# Side-chain swaps in a nanobody directed at the protease inhibitor Inh

A tryptophan set in a helix was the most distinctive residue of the site studied here, on the protease inhibitor Inh from Rhodobacterales. A nanobody directed at this surface was varied one swap at a time, each swap being made on, and compared with, the best variant so far, called the working design. All structures and outcomes were computational predictions, and none was tested in the laboratory.

Target sequence: MLRRLIATIMLAGFAAPSMAQNFTTADEVRPILDATKGSWVAVREYEGKDLLYFTHLLAWRCGLEQILYSLNGDSEARFDAEPCYEDEPQPNAIKVDDKLPYVAFDLKSIDVVSVRLVYDDGTEATTSYERAQIMTQ

Starting nanobody: EVQLVESGGGLVQPGGSLTLSCAASGFTSSNYAMAWYRQAPGKKRELVAGVVPNGKTNYMDSVKGRFTISRDNAKNSVYLQMNSLRAEDTAVYYCAAIEVGSKPGLYWGQGTLVTVSS

Folding the sequences together gives this model.
Amino acid sequence: MLRRLIATIMLAGFAAPSMAQNFTTADEVRPILDATKGSWVAVREYEGKDLLYFTHLLAWRCGLEQILYSLNGDSEARFDAEPCYEDEPQPNAIKVDDKLPYVAFDLKSIDVVSVRLVYDDGTEATTSYERAQIMTQ
Amino acid sequence: EVQLVESGGGLVQPGGSLTLSCAASGFTSSNYAMAWYRQAPGKKRELVAGVVPNGKTNYMDSVKGRFTISRDNAKNSVYLQMNSLRAEDTAVYYCAAIEVGSKPGLYWGQGTLVTVSS
Repeated sequence: MLRRLIATIMLAGFAAPSMAQNFTTADEVRPILDATKGSWVAVREYEGKDLLYFTHLLAWRCGLEQILYSLNGDSEARFDAEPCYEDEPQPNAIKVDDKLPYVAFDLKSIDVVSVRLVYDDGTEATTSYERAQIMTQ
Repeated sequence: EVQLVESGGGLVQPGGSLTLSCAASGFTSSNYAMAWYRQAPGKKRELVAGVVPNGKTNYMDSVKGRFTISRDNAKNSVYLQMNSLRAEDTAVYYCAAIEVGSKPGLYWGQGTLVTVSS
């Protein structure tokens, strides 16, 4: 019957994501971060240092519990992320008041970066990068 | 407003090929990622492939070497070339766009059905 076929097609609709999206949960940010693994971190050489940027992850941090990283196979560290502003209209806003979106290291000391995300629901995602894959000009 | 329109779904035999297209409109810049997801009946929607603004791609393991995501910024379009299709690739395929910057957003298309059957 045509009515049943129309109803089935109409159930396929995520066609109107025009609603205000706050991106404050694991389920909201996971599809974004899964699709953007190439952008999680960046390395910039600046004023004699390697700067490791987490700006992309910060833009979605309200669905994350922790951002963990390691360099060159060394021990894992936690990135000290700017907090989520859950009571504000843009909870993922990056203000850079007293927490920087990067960590500084000795120039050319970063060869491999491994990143482990812990989502608010306890699930995890991990990606590793060679320096050349994440260098910025 | 952002809109995504998929096309190119259909019935194909195992081992066959199909190209999905997604036309995007309503973006004011190229600073967005694009991706394909799929959902088989009774299963969760899963990422198939993504491409970030700098062109770097990523794929789910089961499609690596068979599927290729590409984008054409001049046409605001993303494509999924699907080769060596298998029965388990049968699903509704959804285009997604992730806008970053001052007004971040996640946008979905309506989906296009791909059926792989003898």

Residues were numbered sequentially along each chain, without an antibody numbering scheme. In the starting model, the binder's framework residues Y37 and L47 met target P31, D34 and A35. Its second binding loop, CDR2, lay along target D34, T36 and G38, while CDR3 reached target Q21, F23, I32 and W60.

## 1. I98W in CDR3

The first step replaced binder I98, which rested against target I32 and W60, with tryptophan. Under this swap, predicted affinity fell sharply, and the starting sequence remained the working design. The variant could not be placed reliably on the target, so no new contacts could be described. The indole ring was probably too large for the space that isoleucine had occupied.

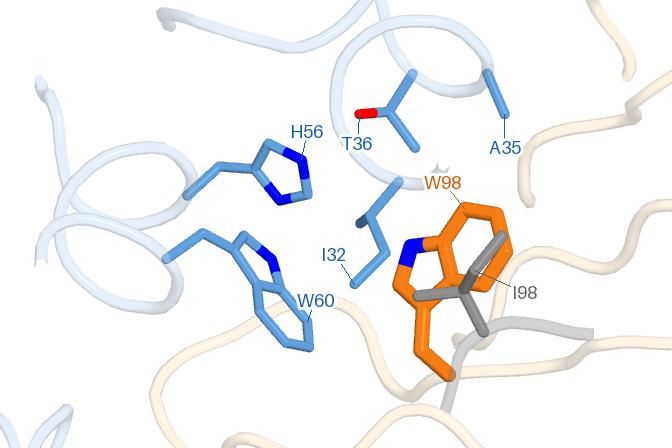
The I98W swap, with the old side chain in gray, the new one in orange, and target I32, A35, T36, H56 and W60 in blue. Here and below, any dashes link polar atoms that lie close in one sampled model; the text counts only contacts that most of the models share.

## 2. V100L in CDR3

Binder V100, which only grazed target H56 and W60, was lengthened to leucine. Predicted binding improved, and V100L entered the working design. The leucine made equally faint contact with the same residues, but binder L106 and W108 now leaned on target P31. The gain may therefore have come from a small resettling of the loop, since the contacts at position 100 did not explain it.

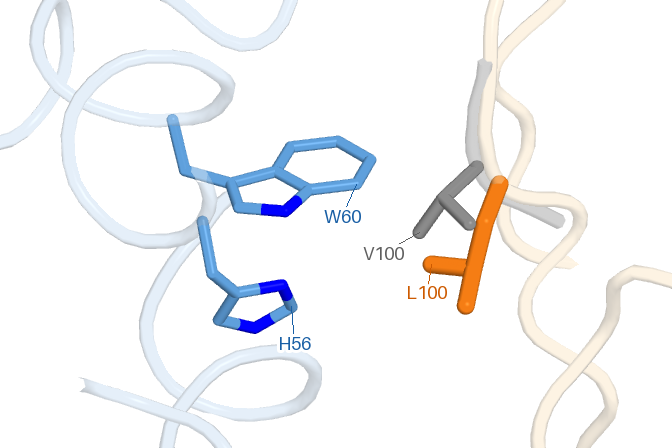
The V100L swap beside target H56 and W60.

## 3. A35P in CDR1

Proline was put in place of the binder's A35, which lay at the edge of contact with the target's identically numbered A35. Edited in this way, the nanobody was expected to bind less strongly, and the alanine stayed. The proline made firmer contact with target A35, but binder L106 and W108 lost their hold on target P31. Proline lacks a backbone NH and is often poorly tolerated in a strand, so local distortion may have outweighed the added contact.

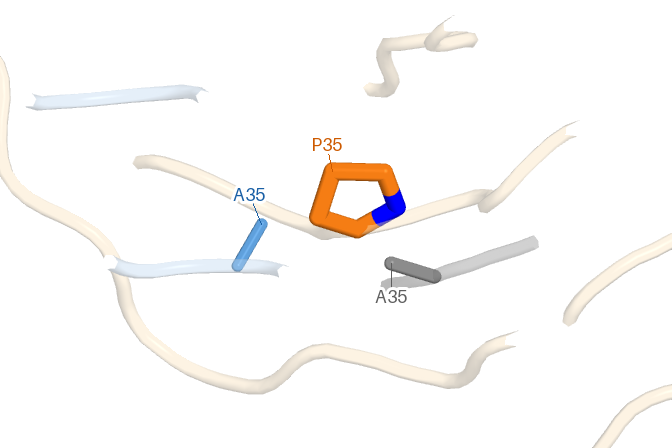
The binder's A35P swap beside the target's A35.

## 4. P104W in CDR3

Binder P104, which lay against target F23 and W60, was exchanged for tryptophan. Against the working design, this variant lost on predicted binding and was set aside. The nanobody moved on the target, with the tryptophan meeting target A59 and W60. Binder V52 gained target G38 and S39, and binder N54 replaced K56 as hydrogen-bond partner of the target Q133 backbone. However, binder I98 left target W60, and the backbone of binder L106 lost its hydrogen bond to target Q21. The large ring seemed to be accommodated only by rearranging the interface.

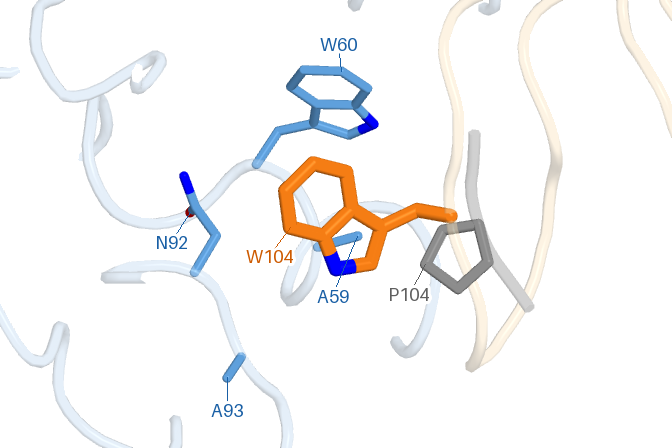
The P104W swap near target A59, W60, N92 and A93, with the old binder superimposed on the new pose.

## 5. E99P in CDR3

This step put proline at binder E99, a residue in only marginal contact with target W60. With E99P, the nanobody was predicted to bind more tightly, and the swap was kept alongside V100L. The proline itself scarcely reached target H56, but the binder settled into a new position. Its A33 met target T36 and its V52 met target G38 and S39. In exchange, binder K56 lost its hydrogen bond to target Q133, and binder I98 and P104 parted from target W60 and F23, respectively. The benefit was probably indirect, arising from a stiffer CDR3, the removal of a negative charge, or both.

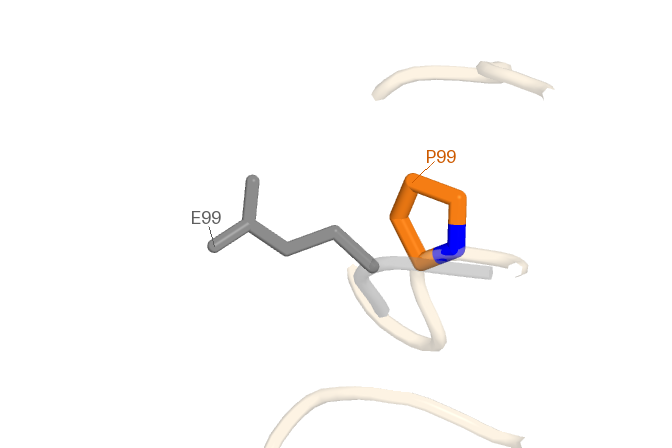
The E99P swap, with the old binder superimposed on the new pose and no target residue near enough to be drawn.

## 6. N58E in CDR2

Binder N58, which formed a hydrogen bond to the backbone of target D34 and lay against target K37, became glutamate. Under N58E, computed affinity went down, so the asparagine was retained. Glutamate still touched target K37, but the hydrogen bond disappeared, as did the contact of binder A33 with target T36. An amide can donate a hydrogen bond to a backbone carbonyl whereas a carboxylate cannot, and the nearby lysine apparently did not compensate.

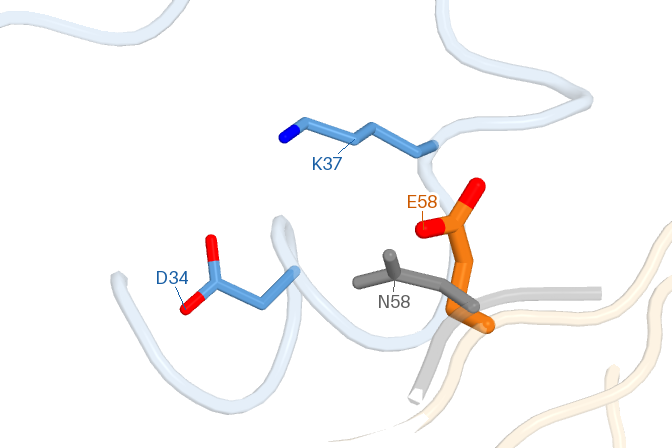
The N58E swap beside target D34 and K37.

## 7. P104W in CDR3, in the E99P background

Tryptophan was tried again at binder P104, which by now sat against target A59 and W60. In this background, modelled binding suffered badly, and the swap was not kept. The tryptophan merely brushed target A59 and had no contact with W60. A salt bridge appeared between binder K44 and target D27 without rescuing the variant. The loop probably could not present so large a ring where the compact proline had fitted.

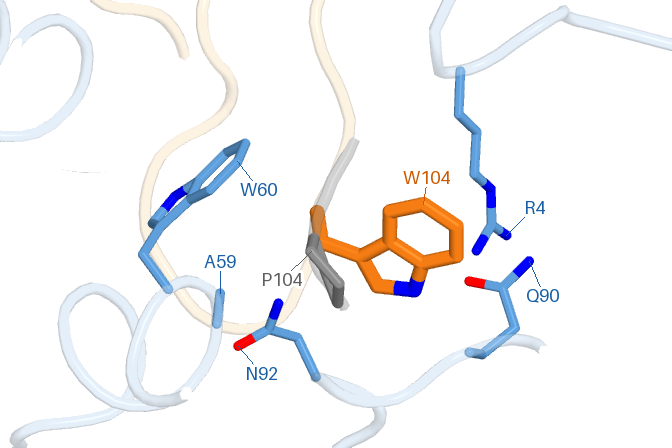
The P104W swap with target R4, A59, W60, Q90 and N92.

## 8. L100S in CDR3

Binder L100, which had come to nestle among target T36, S39 and H56, was shortened to serine. So edited, the nanobody was expected to bind far less strongly, and leucine stayed. Serine kept only a faint contact with target H56, while binder A33 and P104 lost target T36 and A59, respectively. Although the three target residues around the leucine were polar, their carbon atoms and the histidine ring seemed to offer a packing surface that serine was too small to cover.

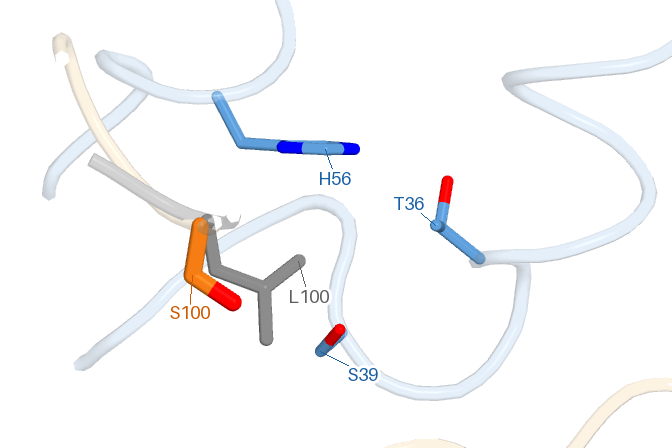
The L100S swap among target T36, S39 and H56.

## 9. V51T in CDR2

Binder V51, which hardly touched target A35, was replaced by the similarly shaped threonine. Against the working design, V51T roughly tied on predicted binding and was not carried forward. Threonine stayed just as peripheral, and binder P104 traded target A59 for F23. A swap that preserved shape at the margin of the interface presumably had little to alter.

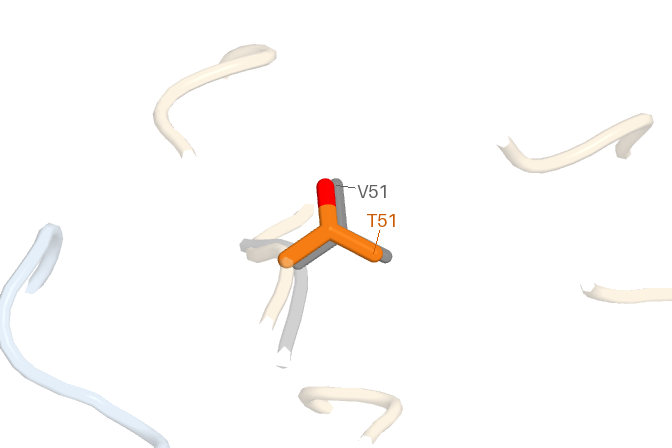
The V51T swap, with no target residue near enough to be drawn.

## 10. P104V in CDR3

Valine was next substituted for binder P104, still in contact with target A59 and W60. The resulting nanobody was predicted to bind more loosely, and the proline was retained. Valine found no lasting contact with the target, and binder A33 came away from target T36. A small hydrophobic side chain was thus insufficient, which suggested that proline's ring or its restraint on the backbone mattered.

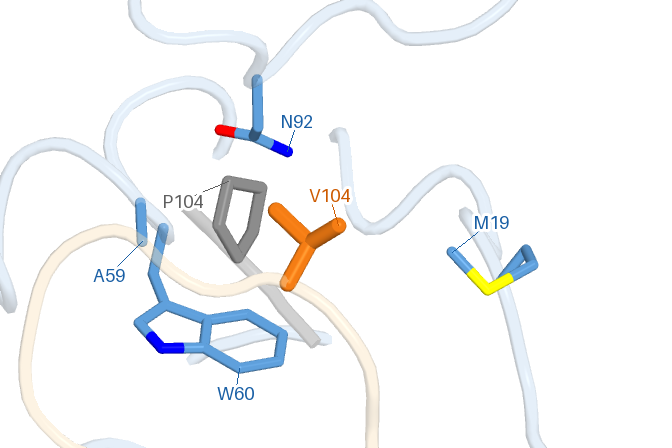
The P104V swap with target M19, A59, W60 and N92.

## 11. L100D in CDR3

Aspartate took the place of binder L100 and its contacts with target T36, S39 and H56. Under L100D, predicted affinity dropped steeply, leaving the working design unchanged. No trustworthy arrangement of the complex emerged. Aspartate branches as leucine does but is charged, and stripping water from that charge at this patch would probably have been costly.

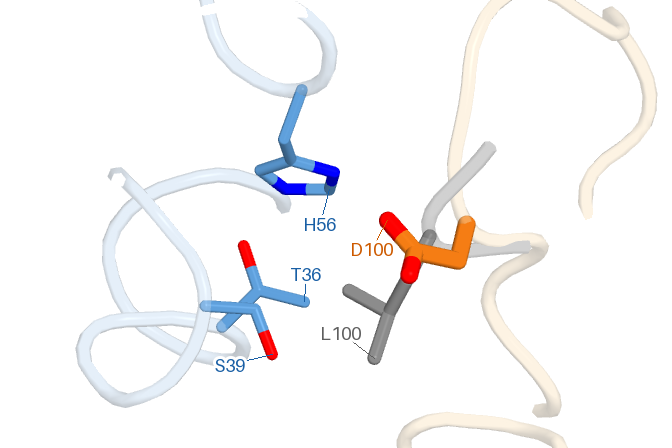
The L100D swap with target T36, S39 and H56.

## 12. L100W in CDR3

The same binder leucine, seated on target T36, S39 and H56, was then enlarged to tryptophan. As for this swap, computed binding suffered greatly, and leucine was again retained. Tryptophan reached the same target residues, but the nanobody was displaced. Binder A33 lost target T36, binder V52 lost target G38, and binder N54 lost its hydrogen bond to the target Q133 backbone. The extra bulk appeared to preserve local contacts at the expense of the neighbouring loops.

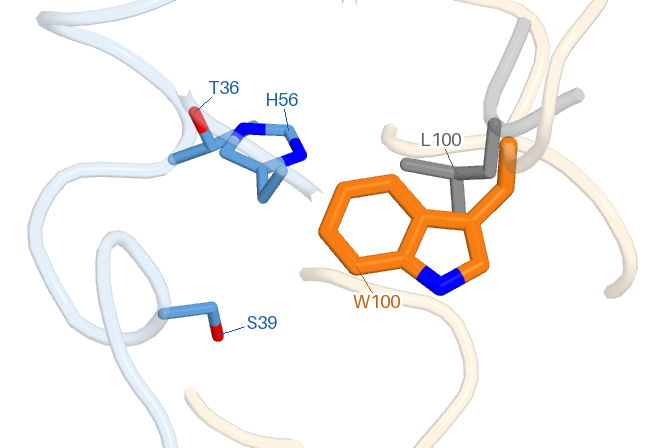
The L100W swap among target T36, S39 and H56, with the old binder superimposed on the new pose.

## 13. V52G in CDR2

Binder V52, which covered target T36, G38 and S39, was reduced to glycine. Without this side chain, the nanobody was expected to bind less strongly, so valine stayed. Only a slight touch on target S39 remained. With no contact changes elsewhere, the loss of the valine's own packing was the simplest explanation, although glycine may also have loosened the loop.

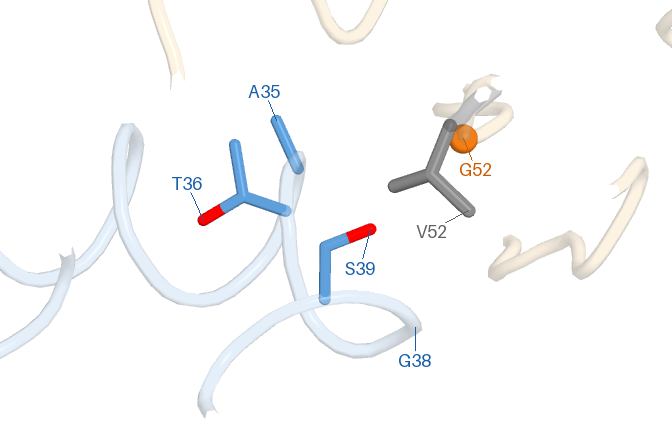
The V52G swap beside target A35, T36, G38 and S39.

## 14. K56F in CDR2

Binder K56, then resting on target G38, was exchanged for phenylalanine. Against the working design, K56F won on predicted binding and joined V100L and E99P. The ring kept target G38 and extended to target K37 and T127, while binder P104 gained target N92. Glycine leaves the backbone exposed, which probably suited a flat aromatic ring. Removing a positive charge near target K37 may also have helped.

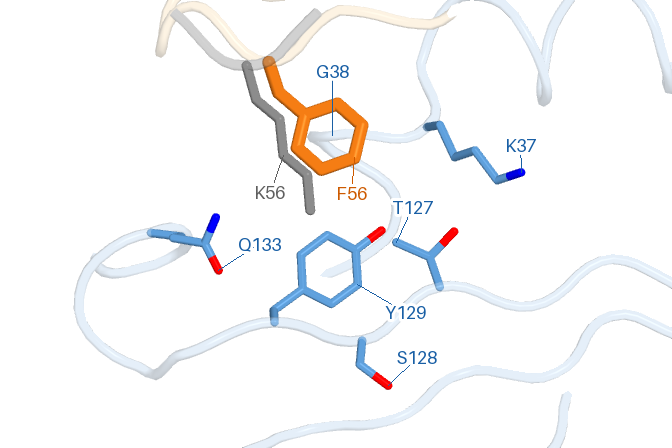
The K56F swap with target K37, G38, T127, S128, Y129 and Q133.

## 15. I98L in CDR3

Binder I98, now lying against target I32 and T36, was changed to its isomer leucine. This variant was predicted to bind much more loosely and was not kept. Leucine held both contacts and added target A35, but binder A33, V52 and L100 lost target T36, S39 and H56, respectively. Moving the branch point of the side chain apparently disturbed the fit of its neighbours. Together with I98W, this suggested that the position required a particular shape as well as hydrophobicity.

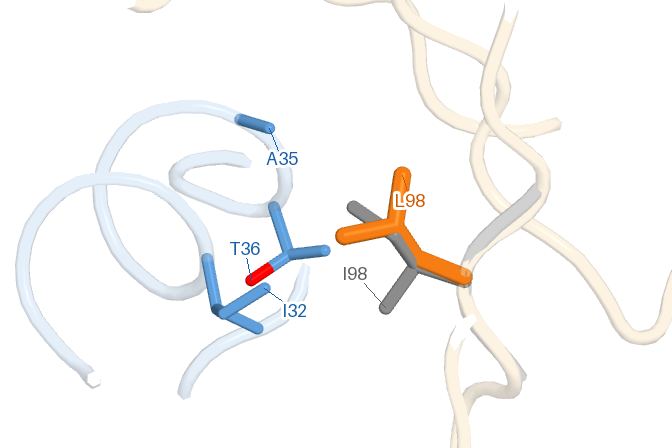
The I98L swap beside target I32, A35 and T36, with the old binder superimposed on the new pose.

## 16. P104R in CDR3

Arginine replaced binder P104, which at this stage touched target F23, A59, W60 and N92. Under P104R, modelled affinity went down, and the proline stayed. Arginine formed no stable contact with the target, and binder A33 and I98 lost target T36 and I32, respectively. A long, charged side chain probably suited this largely nonpolar patch poorly and, like tryptophan and valine, could not shape the loop as proline did.

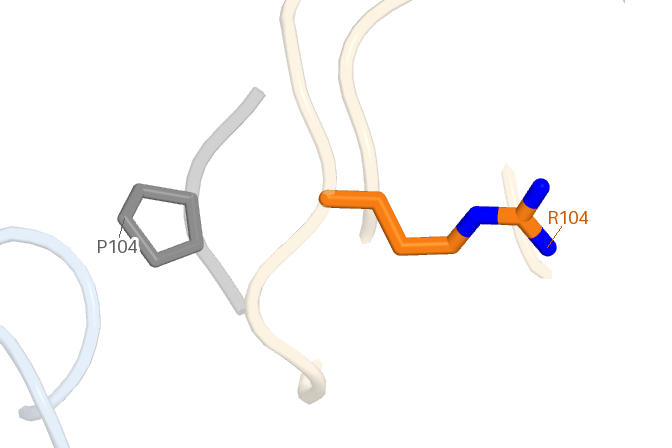
The P104R swap, with the old binder superimposed on the new pose and no target residue near enough to be drawn.

## The final design and the preferences of the site

The best design overall carried K56F, E99P and V100L. It was predicted to bind far better than the starting nanobody, and its interface was modelled with confidence.

Final nanobody: EVQLVESGGGLVQPGGSLTLSCAASGFTSSNYAMAWYRQAPGKKRELVAGVVPNGFTNYMDSVKGRFTISRDNAKNSVYLQMNSLRAEDTAVYYCAAIPLGSKPGLYWGQGTLVTVSS

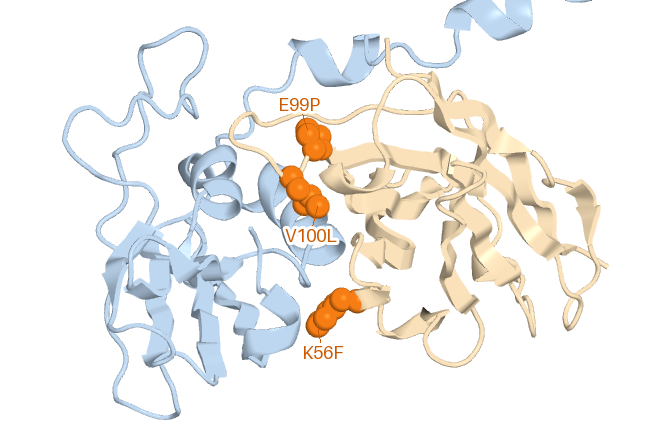
The whole final complex, with the target in pale blue, the binder in pale orange and the side chains that differ from the start as orange spheres.

The predictions favored a CDR3 with closely fitted nonpolar side chains: isoleucine at 98 against target I32 and T36, leucine at 100 against target T36, S39 and H56, and proline at 104 against target W60 and its neighbours. Proline at 99 appeared to help indirectly. In CDR2, they favored valine at 52 and an aromatic ring at 56 around target G38, with an amide at 58 to bond to the target D34 backbone. Binder A33, L47 and L106 added packing, and binder Y37 and N54 bonded to the target backbone, although these positions were never varied.

The predictions disfavored tryptophan at 98, 100 or 104, a small polar or acidic residue at 100, and every replacement tried for P104. They also went against proline at binder position 35, glycine at 52, glutamate at 58 and even leucine at 98. An added local contact did not improve predicted binding when it came at the cost of the surrounding fit.